Side-chain swaps in a minibinder against an Hpt domain protein

Target, an Hpt domain protein from Phycisphaeraceae: MSQVPEPLLSEFADDPDMRELVEMFVEELPGRVSSIEAALAEGLLEDLARLSHQLKGAAGGYGFMPITDAAREVEALAKSGAELDALRGEVDALLGLCRRAQA

Starting binder, a minibinder of 87 residues: PSPREREERRKEFLRLLHQLRDKLLNEAQDAVDEYVEAQGITDPAEISALEREAFGPVVELIRRMVKEYGGNITPETLQYLRDLINQ

Modelled complex:
């Protein structure tokens, strides 16, 4: 084990008014990650685009713009019917950010 | 209200705020997507900046609701949030 990924903190991490709402979003992320993994594994591009679109809209408002940026790329590739290797690469990047997210 | 009732109201308040926030953020994102397409904008940094601008008012609205109502949550406040979510 040569390194541990740095946590991705919300832009609102030090905002007491937003803390519990950010926690709720982060608690939902494992379910969203699982749904996106399943859509990719089954080649369900319409579902992948829909799930990525939803995450794109939600993440930035909870202070996770890197997730919005990554979800935008996945949505675009899924809608365009991009090559599976390119799509898998972008999905792996998105899910890596989601797994690093902390409230 | 009893301590149990206050806690139940707080949980429902946060749940409704989370739903309202998601709804408004999705609407803001859809508006940005439509604008970006209509204007032919392709630069990721420019799109990200537009998204931040669109999300800001939603974040501020939700923050104000936490500050204004979070200390004393009434059934009227909860119904108001449900009405906003359903419009």
């Amino acid at each position: 084990m040569s390194q541990v990924p740095e946590p991705l903190l919300s832009e609102f991490a030090d905002d007491p008014d937003m803390r519990e709402l950010v926690e709720m979003f982060v608690e939902e992320l494992p379910g969203r990650v699982s749904s996106i993994e399943a859509a990719l594994a089954e080649g369900l591009l319409e579902d992948l685009a829909r799930l990525s679109h939803q995450l794109k809209g939600a993440a930035g408002g909870y202070g996770f713009m890197p997730i919005t940026d990554a979800a935008r790329e996945v949505e675009a590739l899924a809608k365009s019917g991009a090559e599976l290797d390119a799509l898998r690469g972008e999905v792996d990047a998105l899910l890596g950010l989601c797994r690093r997210a902390q409230a | 209200p009893s301590p149990r009732e206050r806690e139940e109201r707080r949980k429902e308040f946060l749940r409704l705020l989370h739903q309202l926030r998601d709804k408004l953020l999705n609407e803001a994102q859809d508006a940005v997507d439509e604008y970006v397409e209509a204007q032919g904008i392709t630069d990721p940094a420019e799109i990200s900046a537009l998204e931040r601008e669109a999300f800001g008012p939603v974040v501020e609205l939700i923050r104000r609701m936490v500050k204004e109502y979070g200390g004393n949550i009434t059934p009227e406040t909860l119904q108001y949030l449900r009405d906003l979510i359903n419009q």

The site on the target is largely helical. Small residues, G57, A58, G60 and G61, form a patch of surface beside Y62, with the hydrophobic M18, L21, M24, F25 and M65 nearby. Charged residues also line the site, among them E20, E28, K56, D69 and R72 in helices and E11, D15 and D17 in loops. The binder meets this surface with its first and second helices. All structures and effects on binding described here are computed, and however reasonable they seem, none has been measured. Each design makes one swap in the incumbent, the best design so far, and is compared with it.

1. The swap N26→F, in the binder's first helix, ranks worse. N26 only grazes target Q54, G57 and A58, whereas the phenylalanine rests against target H53. Binder L25 meanwhile loses its packing on target Y62, so the bulky ring may gain its contact at a neighbour's expense.

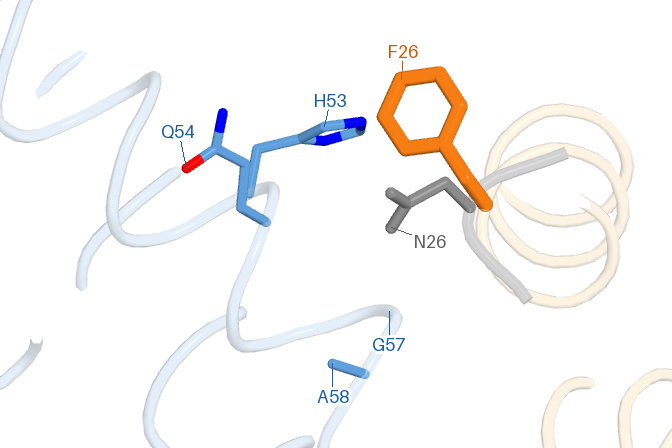
N26→F beside target H53, Q54, G57 and A58, with the old side chain in gray, the new one in orange and target residues in blue. Only one of the repeated predictions is pictured each time, with dashes for its possible hydrogen bonds; only those that persist from model to model count as bonds in the text.

2. With D33→E, also in the first helix, the design ranks worse. Both acids form a salt bridge with target K56, but the longer glutamate also comes near target E75, which may repel it. Several other contacts rearrange, with binder R21 replacing D22 as the hydrogen-bond partner of target Y62, so the cause is uncertain.

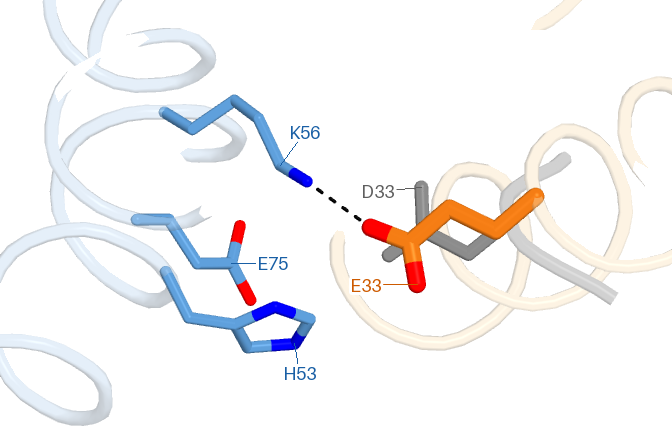
D33→E with target H53, K56 and E75.

3. L14→N ranks far worse. In the first helix, leucine lies against target E20, while asparagine finds no lasting partner, and binder L25 again parts from target Y62. A short polar side chain probably offers too little surface to seat this part of the helix.

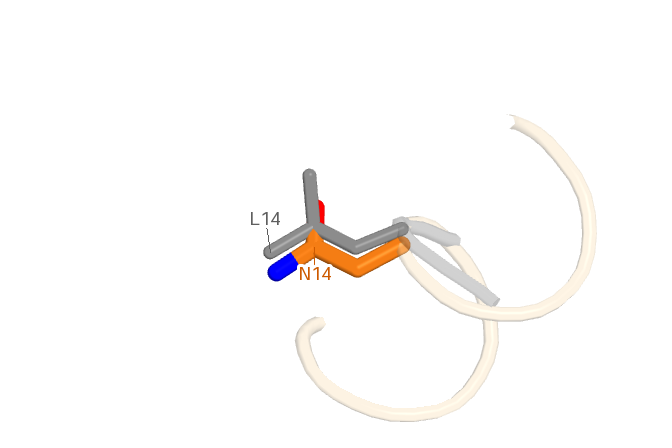
L14→N, with the old binder laid onto the new pose and no target residue near enough to draw.

4. D30→E leaves the ranking about the same. The first-helix aspartate hydrogen-bonds to target H53, which the glutamate merely brushes. That bond appears to contribute little, and the starting design remains the incumbent.

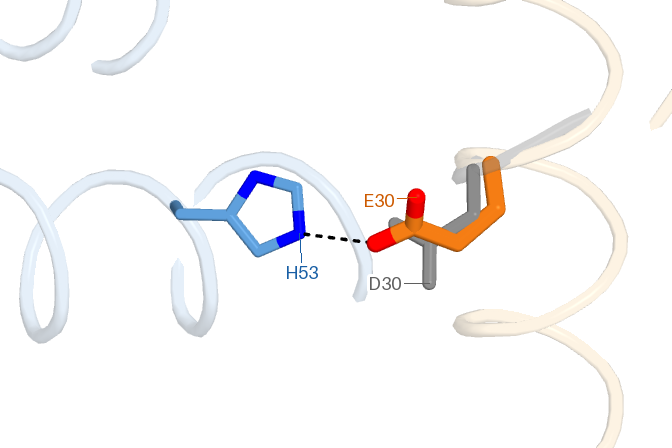
D30→E with target H53.

5. In the second helix, F55→T ranks far worse. The phenylalanine covers target G60 and M65, but threonine holds no consistent contact. The loss spreads, as binder L25 leaves target A58 and Y62 and binder I47 leaves target R72. Glycine has no side chain to extend toward a partner, so the binder presumably has to supply the reach, and threonine is too short.

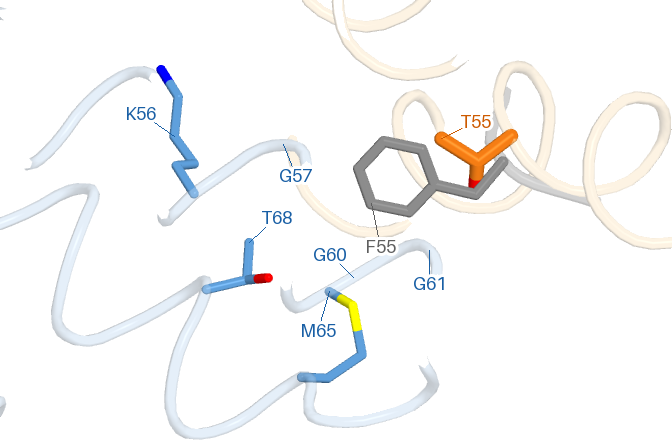
F55→T with target G57, G60, G61 and M65.

6. The design carrying H18→Y ranks better and becomes the incumbent. Histidine, in the first helix, lies against target M24, E28 and Y62 and hydrogen-bonds to the last two. Tyrosine keeps that packing and the bond to E28, and extends to target L21 and F25. The larger ring likely fills this hydrophobic region more completely, outweighing the lost bond to Y62 and binder L25's lost contact with that residue. Binder D22 also no longer sits near the like-charged target E28.

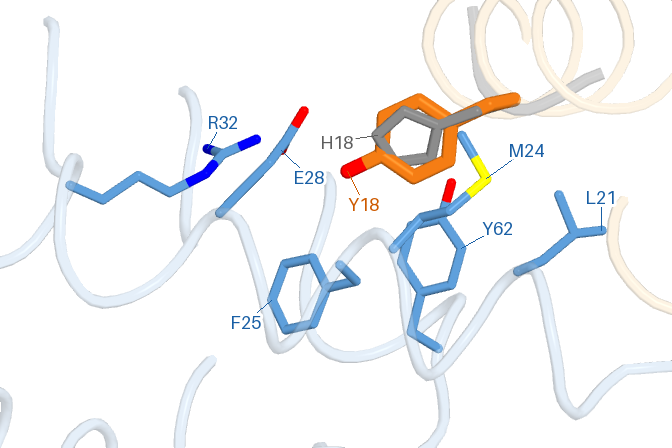
H18→Y with target L21, M24, F25, E28 and Y62.

7. D22→N, one helical turn along, ranks better and is carried forward with Y18. In the incumbent, D22 makes only glancing contact with target A58. Asparagine both hydrogen-bonds to target Y62 and rests against it, while binder L25 regains Y62 and binder F55 adds target G61. A neutral amide is generally easier to bury than a carboxylate, which may let the helix settle closer.

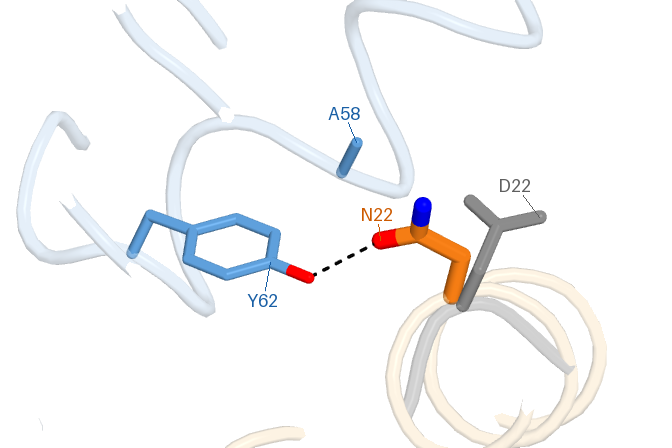
D22→N with target A58 and Y62.

8. R63→I, in the second helix, ranks far worse. Arginine lies along target D17 and M18 and forms a salt bridge with target D15. Isoleucine keeps the packing but cannot pair with the acid. Binder V66 also loses target D17, although binder R21 gains target M18. The missing positive charge beside an acidic loop is the likeliest cause.

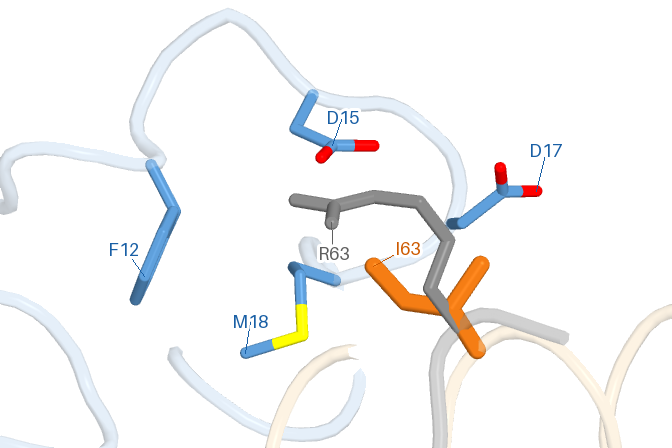
R63→I with target D15, D17 and M18.

9. Although it only moves a branch in the side chain, L25→I ranks far worse. From the first helix, leucine fits against target A58, G61 and Y62, whereas isoleucine meets G57 and G61. Binder N22 loses its packing on Y62, and binder F55 lifts off G57 and G61. Shape seems to matter here, since an equally hydrophobic residue disturbs the contacts of both helices.

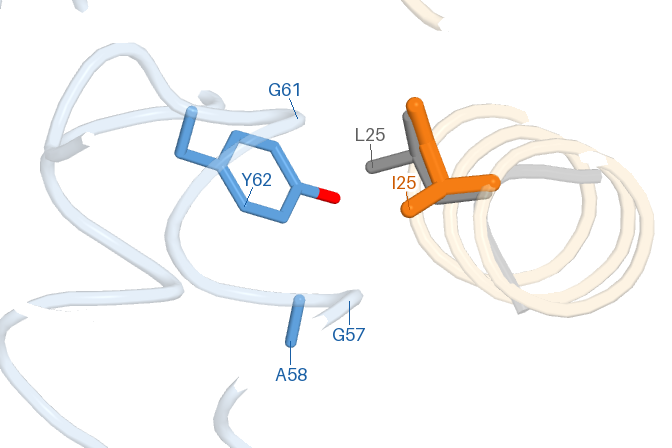
L25→I with target G57, A58, G61 and Y62.

10. L14→Y ranks about level with the incumbent, which keeps its leucine. Tyrosine preserves the packing on target E20 and adds target L21, to no evident benefit. Taken with the asparagine in design 3, this suggests that the position needs a sizeable nonpolar surface but tolerates different shapes.

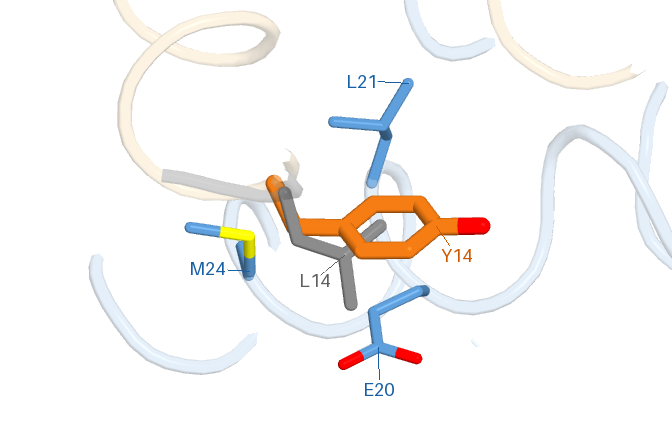
L14→Y with target E20, L21 and M24.

11. The swap L25→Y ranks far worse. Tyrosine lies on target G61 and hydrogen-bonds to its backbone, but gives up leucine's contacts with target A58 and Y62. Binder N22 and F55 lose the same packing as they do with isoleucine. The ring probably fits this close approach poorly, and the new hydrogen bond does not compensate.

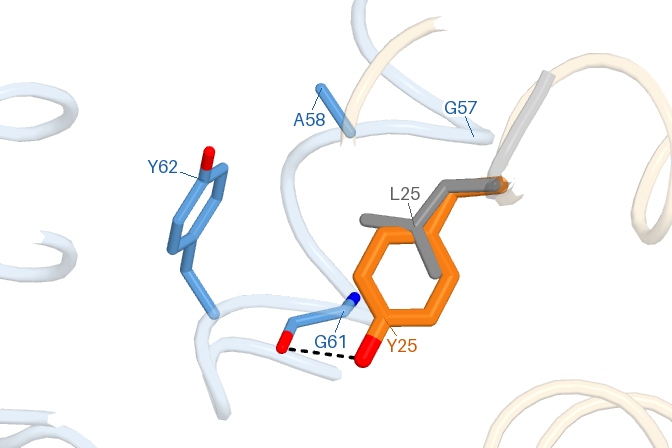
L25→Y with target G57, A58, G61 and Y62.

12. With R63→L, the design ranks far worse. Like isoleucine, leucine retains target D17 and M18 and forfeits the salt bridge to target D15, and here binder F55 also loses target G61. Two differently branched hydrophobic residues give the same result, strengthening the inference that arginine's charged tip is what matters.

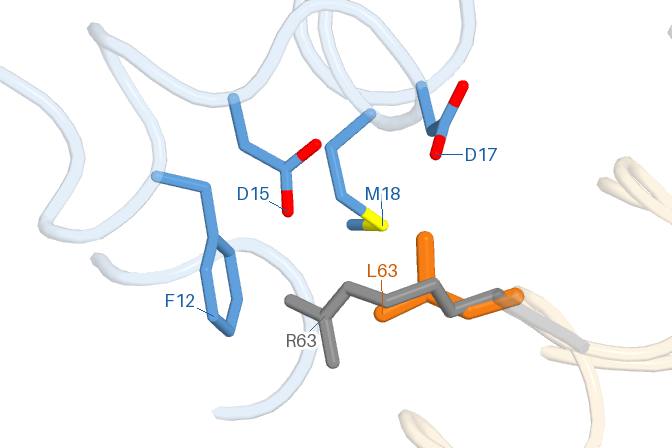
R63→L with target D15, D17 and M18.

13. F55→Q makes little difference to the ranking and is not retained. In this incumbent, phenylalanine spans target G57, G60, G61 and M65. Glutamine still covers G60 and G61, and binder E51 picks up M65. An aromatic ring therefore seems optional. Reach to the glycines may be what separates glutamine from threonine, though the two are tested in different incumbents.

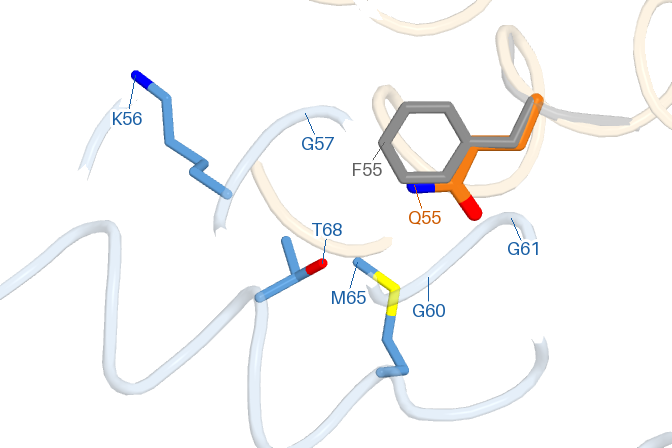
F55→Q with target G57, G60, G61 and M65.

14. D30→E, now made alongside Y18 and N22, again ranks about the same. The aspartate's hydrogen bond to target H53 disappears, and the glutamate has no stable contact with the target at all. This agrees with design 4 in suggesting that the bond is dispensable.

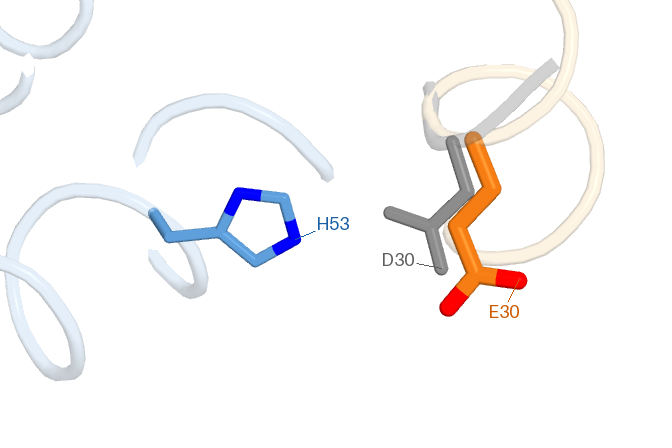
D30→E with target H53.

15. L25→M ranks worse, by a smaller margin than the isoleucine and tyrosine swaps. Methionine touches target G57 and G61 in place of leucine's A58, G61 and Y62, and once more the packing of binder N22 and F55 suffers. Its flexibility may soften the mismatch, but none of these replacements reproduces leucine's fit against A58 and Y62.

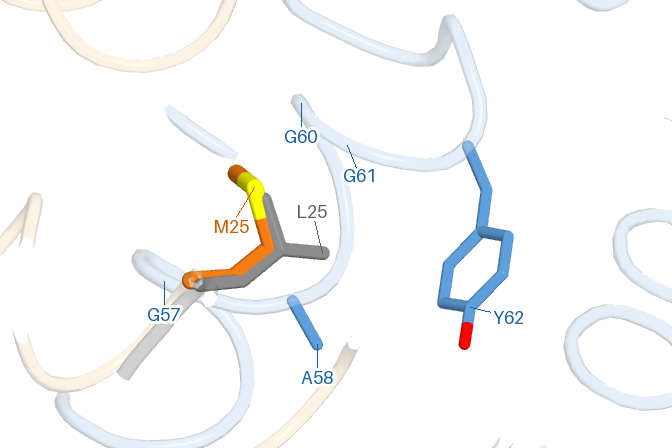
L25→M with target G57, A58, G61 and Y62.

16. R21→M, in the first helix, ranks better and joins Y18 and N22 in the incumbent. Arginine lies against target Y62 and hydrogen-bonds to the backbone of target G61. Methionine gives up that bond but nestles among target M18, G61 and Y62, and binder V59 and I62 also close onto M18. The swap appears to complete a hydrophobic cluster between both binder helices and the target, where a charged group would be costly to bury.

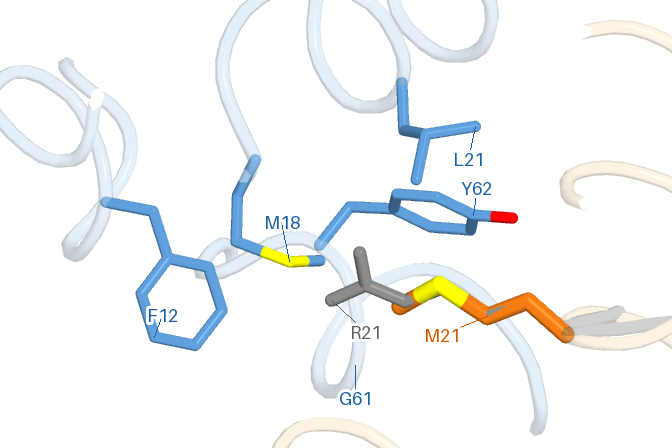
R21→M with target M18, L21, G61 and Y62.

17. In the second helix, E51→T ranks about the same and is not kept. Glutamate forms a salt bridge with target R72 but sits close to the acidic target D69. Threonine hydrogen-bonds to R72 and touches target M65. The lost charge attraction may be offset by the relieved repulsion and the added packing.

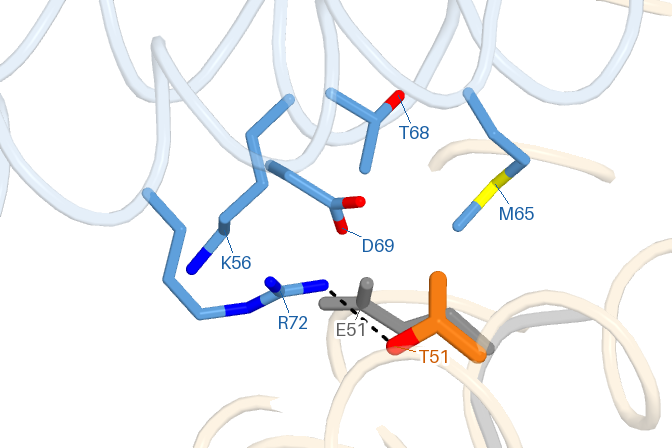
E51→T with target M65, D69 and R72.

18. Q29→S brings no clear change in rank, so glutamine stays. It lies from the first helix across target K56 and G57, which serine hardly reaches. The backbone of binder N26 gains a hydrogen bond to that of G57, while binder M21 loses target G61. These shifts may cancel, or the glutamine may simply contribute little.

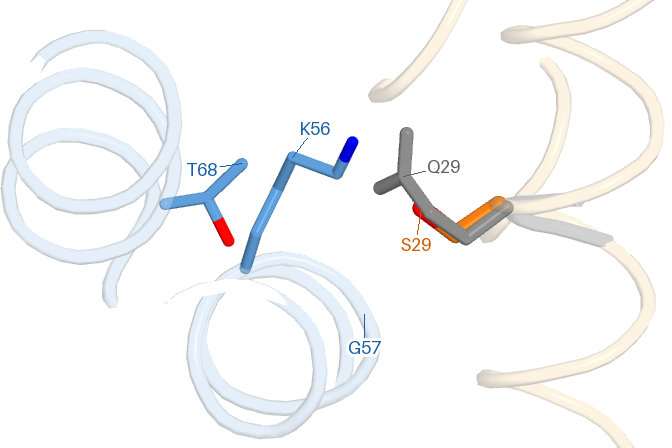
Q29→S with target K56, G57 and T68.

19. With I47→A, the ranking is essentially unchanged and the incumbent stands. Both residues touch target R72 from the second helix, so isoleucine's extra bulk appears to add little.

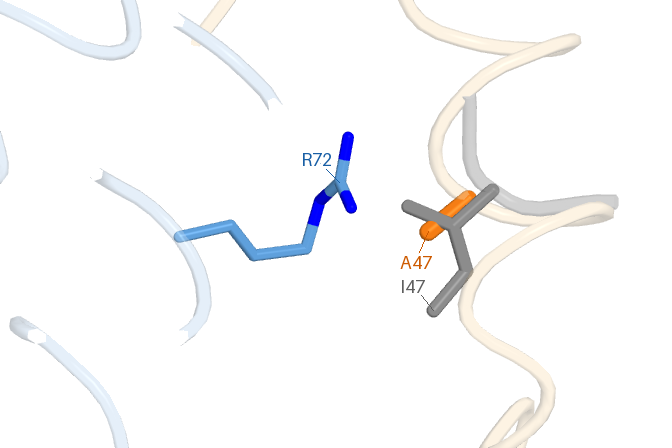
I47→A with target R72.

The best design overall is design 16, which carries H18→Y, R21→M and D22→N. It ranks far better than the start, and its interface is predicted with confidence.

Final binder: PSPREREERRKEFLRLLYQLMNKLLNEAQDAVDEYVEAQGITDPAEISALEREAFGPVVELIRRMVKEYGGNITPETLQYLRDLINQ

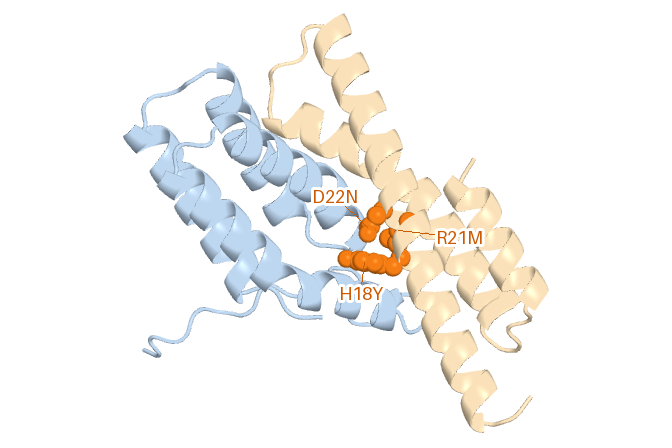
The final complex, with the target in pale blue, the binder in pale orange and the side chains that differ from the start as orange spheres.

The predictions favor a closely fitted, uncharged centre around target Y62 and the neighbouring glycines. On the binder's first helix, they favor tyrosine at 18, reaching target L21 and F25 while bonding to E28, methionine at 21 against target M18, and a neutral asparagine at 22 bonding to Y62. Position 25 is best served by leucine, and position 14 by a substantial side chain such as leucine or tyrosine against target E20. On the second helix, position 55 appears to need enough length to cover target G60 and G61, as phenylalanine and glutamine do, and position 63 an arginine paired with target D15.

The changes to avoid, by the same predictions, are isoleucine, tyrosine or methionine at binder position 25, a short polar residue at 14 or 55, and a hydrophobic replacement at 63. Phenylalanine at 26 and glutamate at 33 are also disfavored, though less strongly. Positions 29, 30, 47 and 51 tolerate the swaps tried, so predicted binding seems to rest mainly on the packed centre and the salt bridge to the target's acidic loop.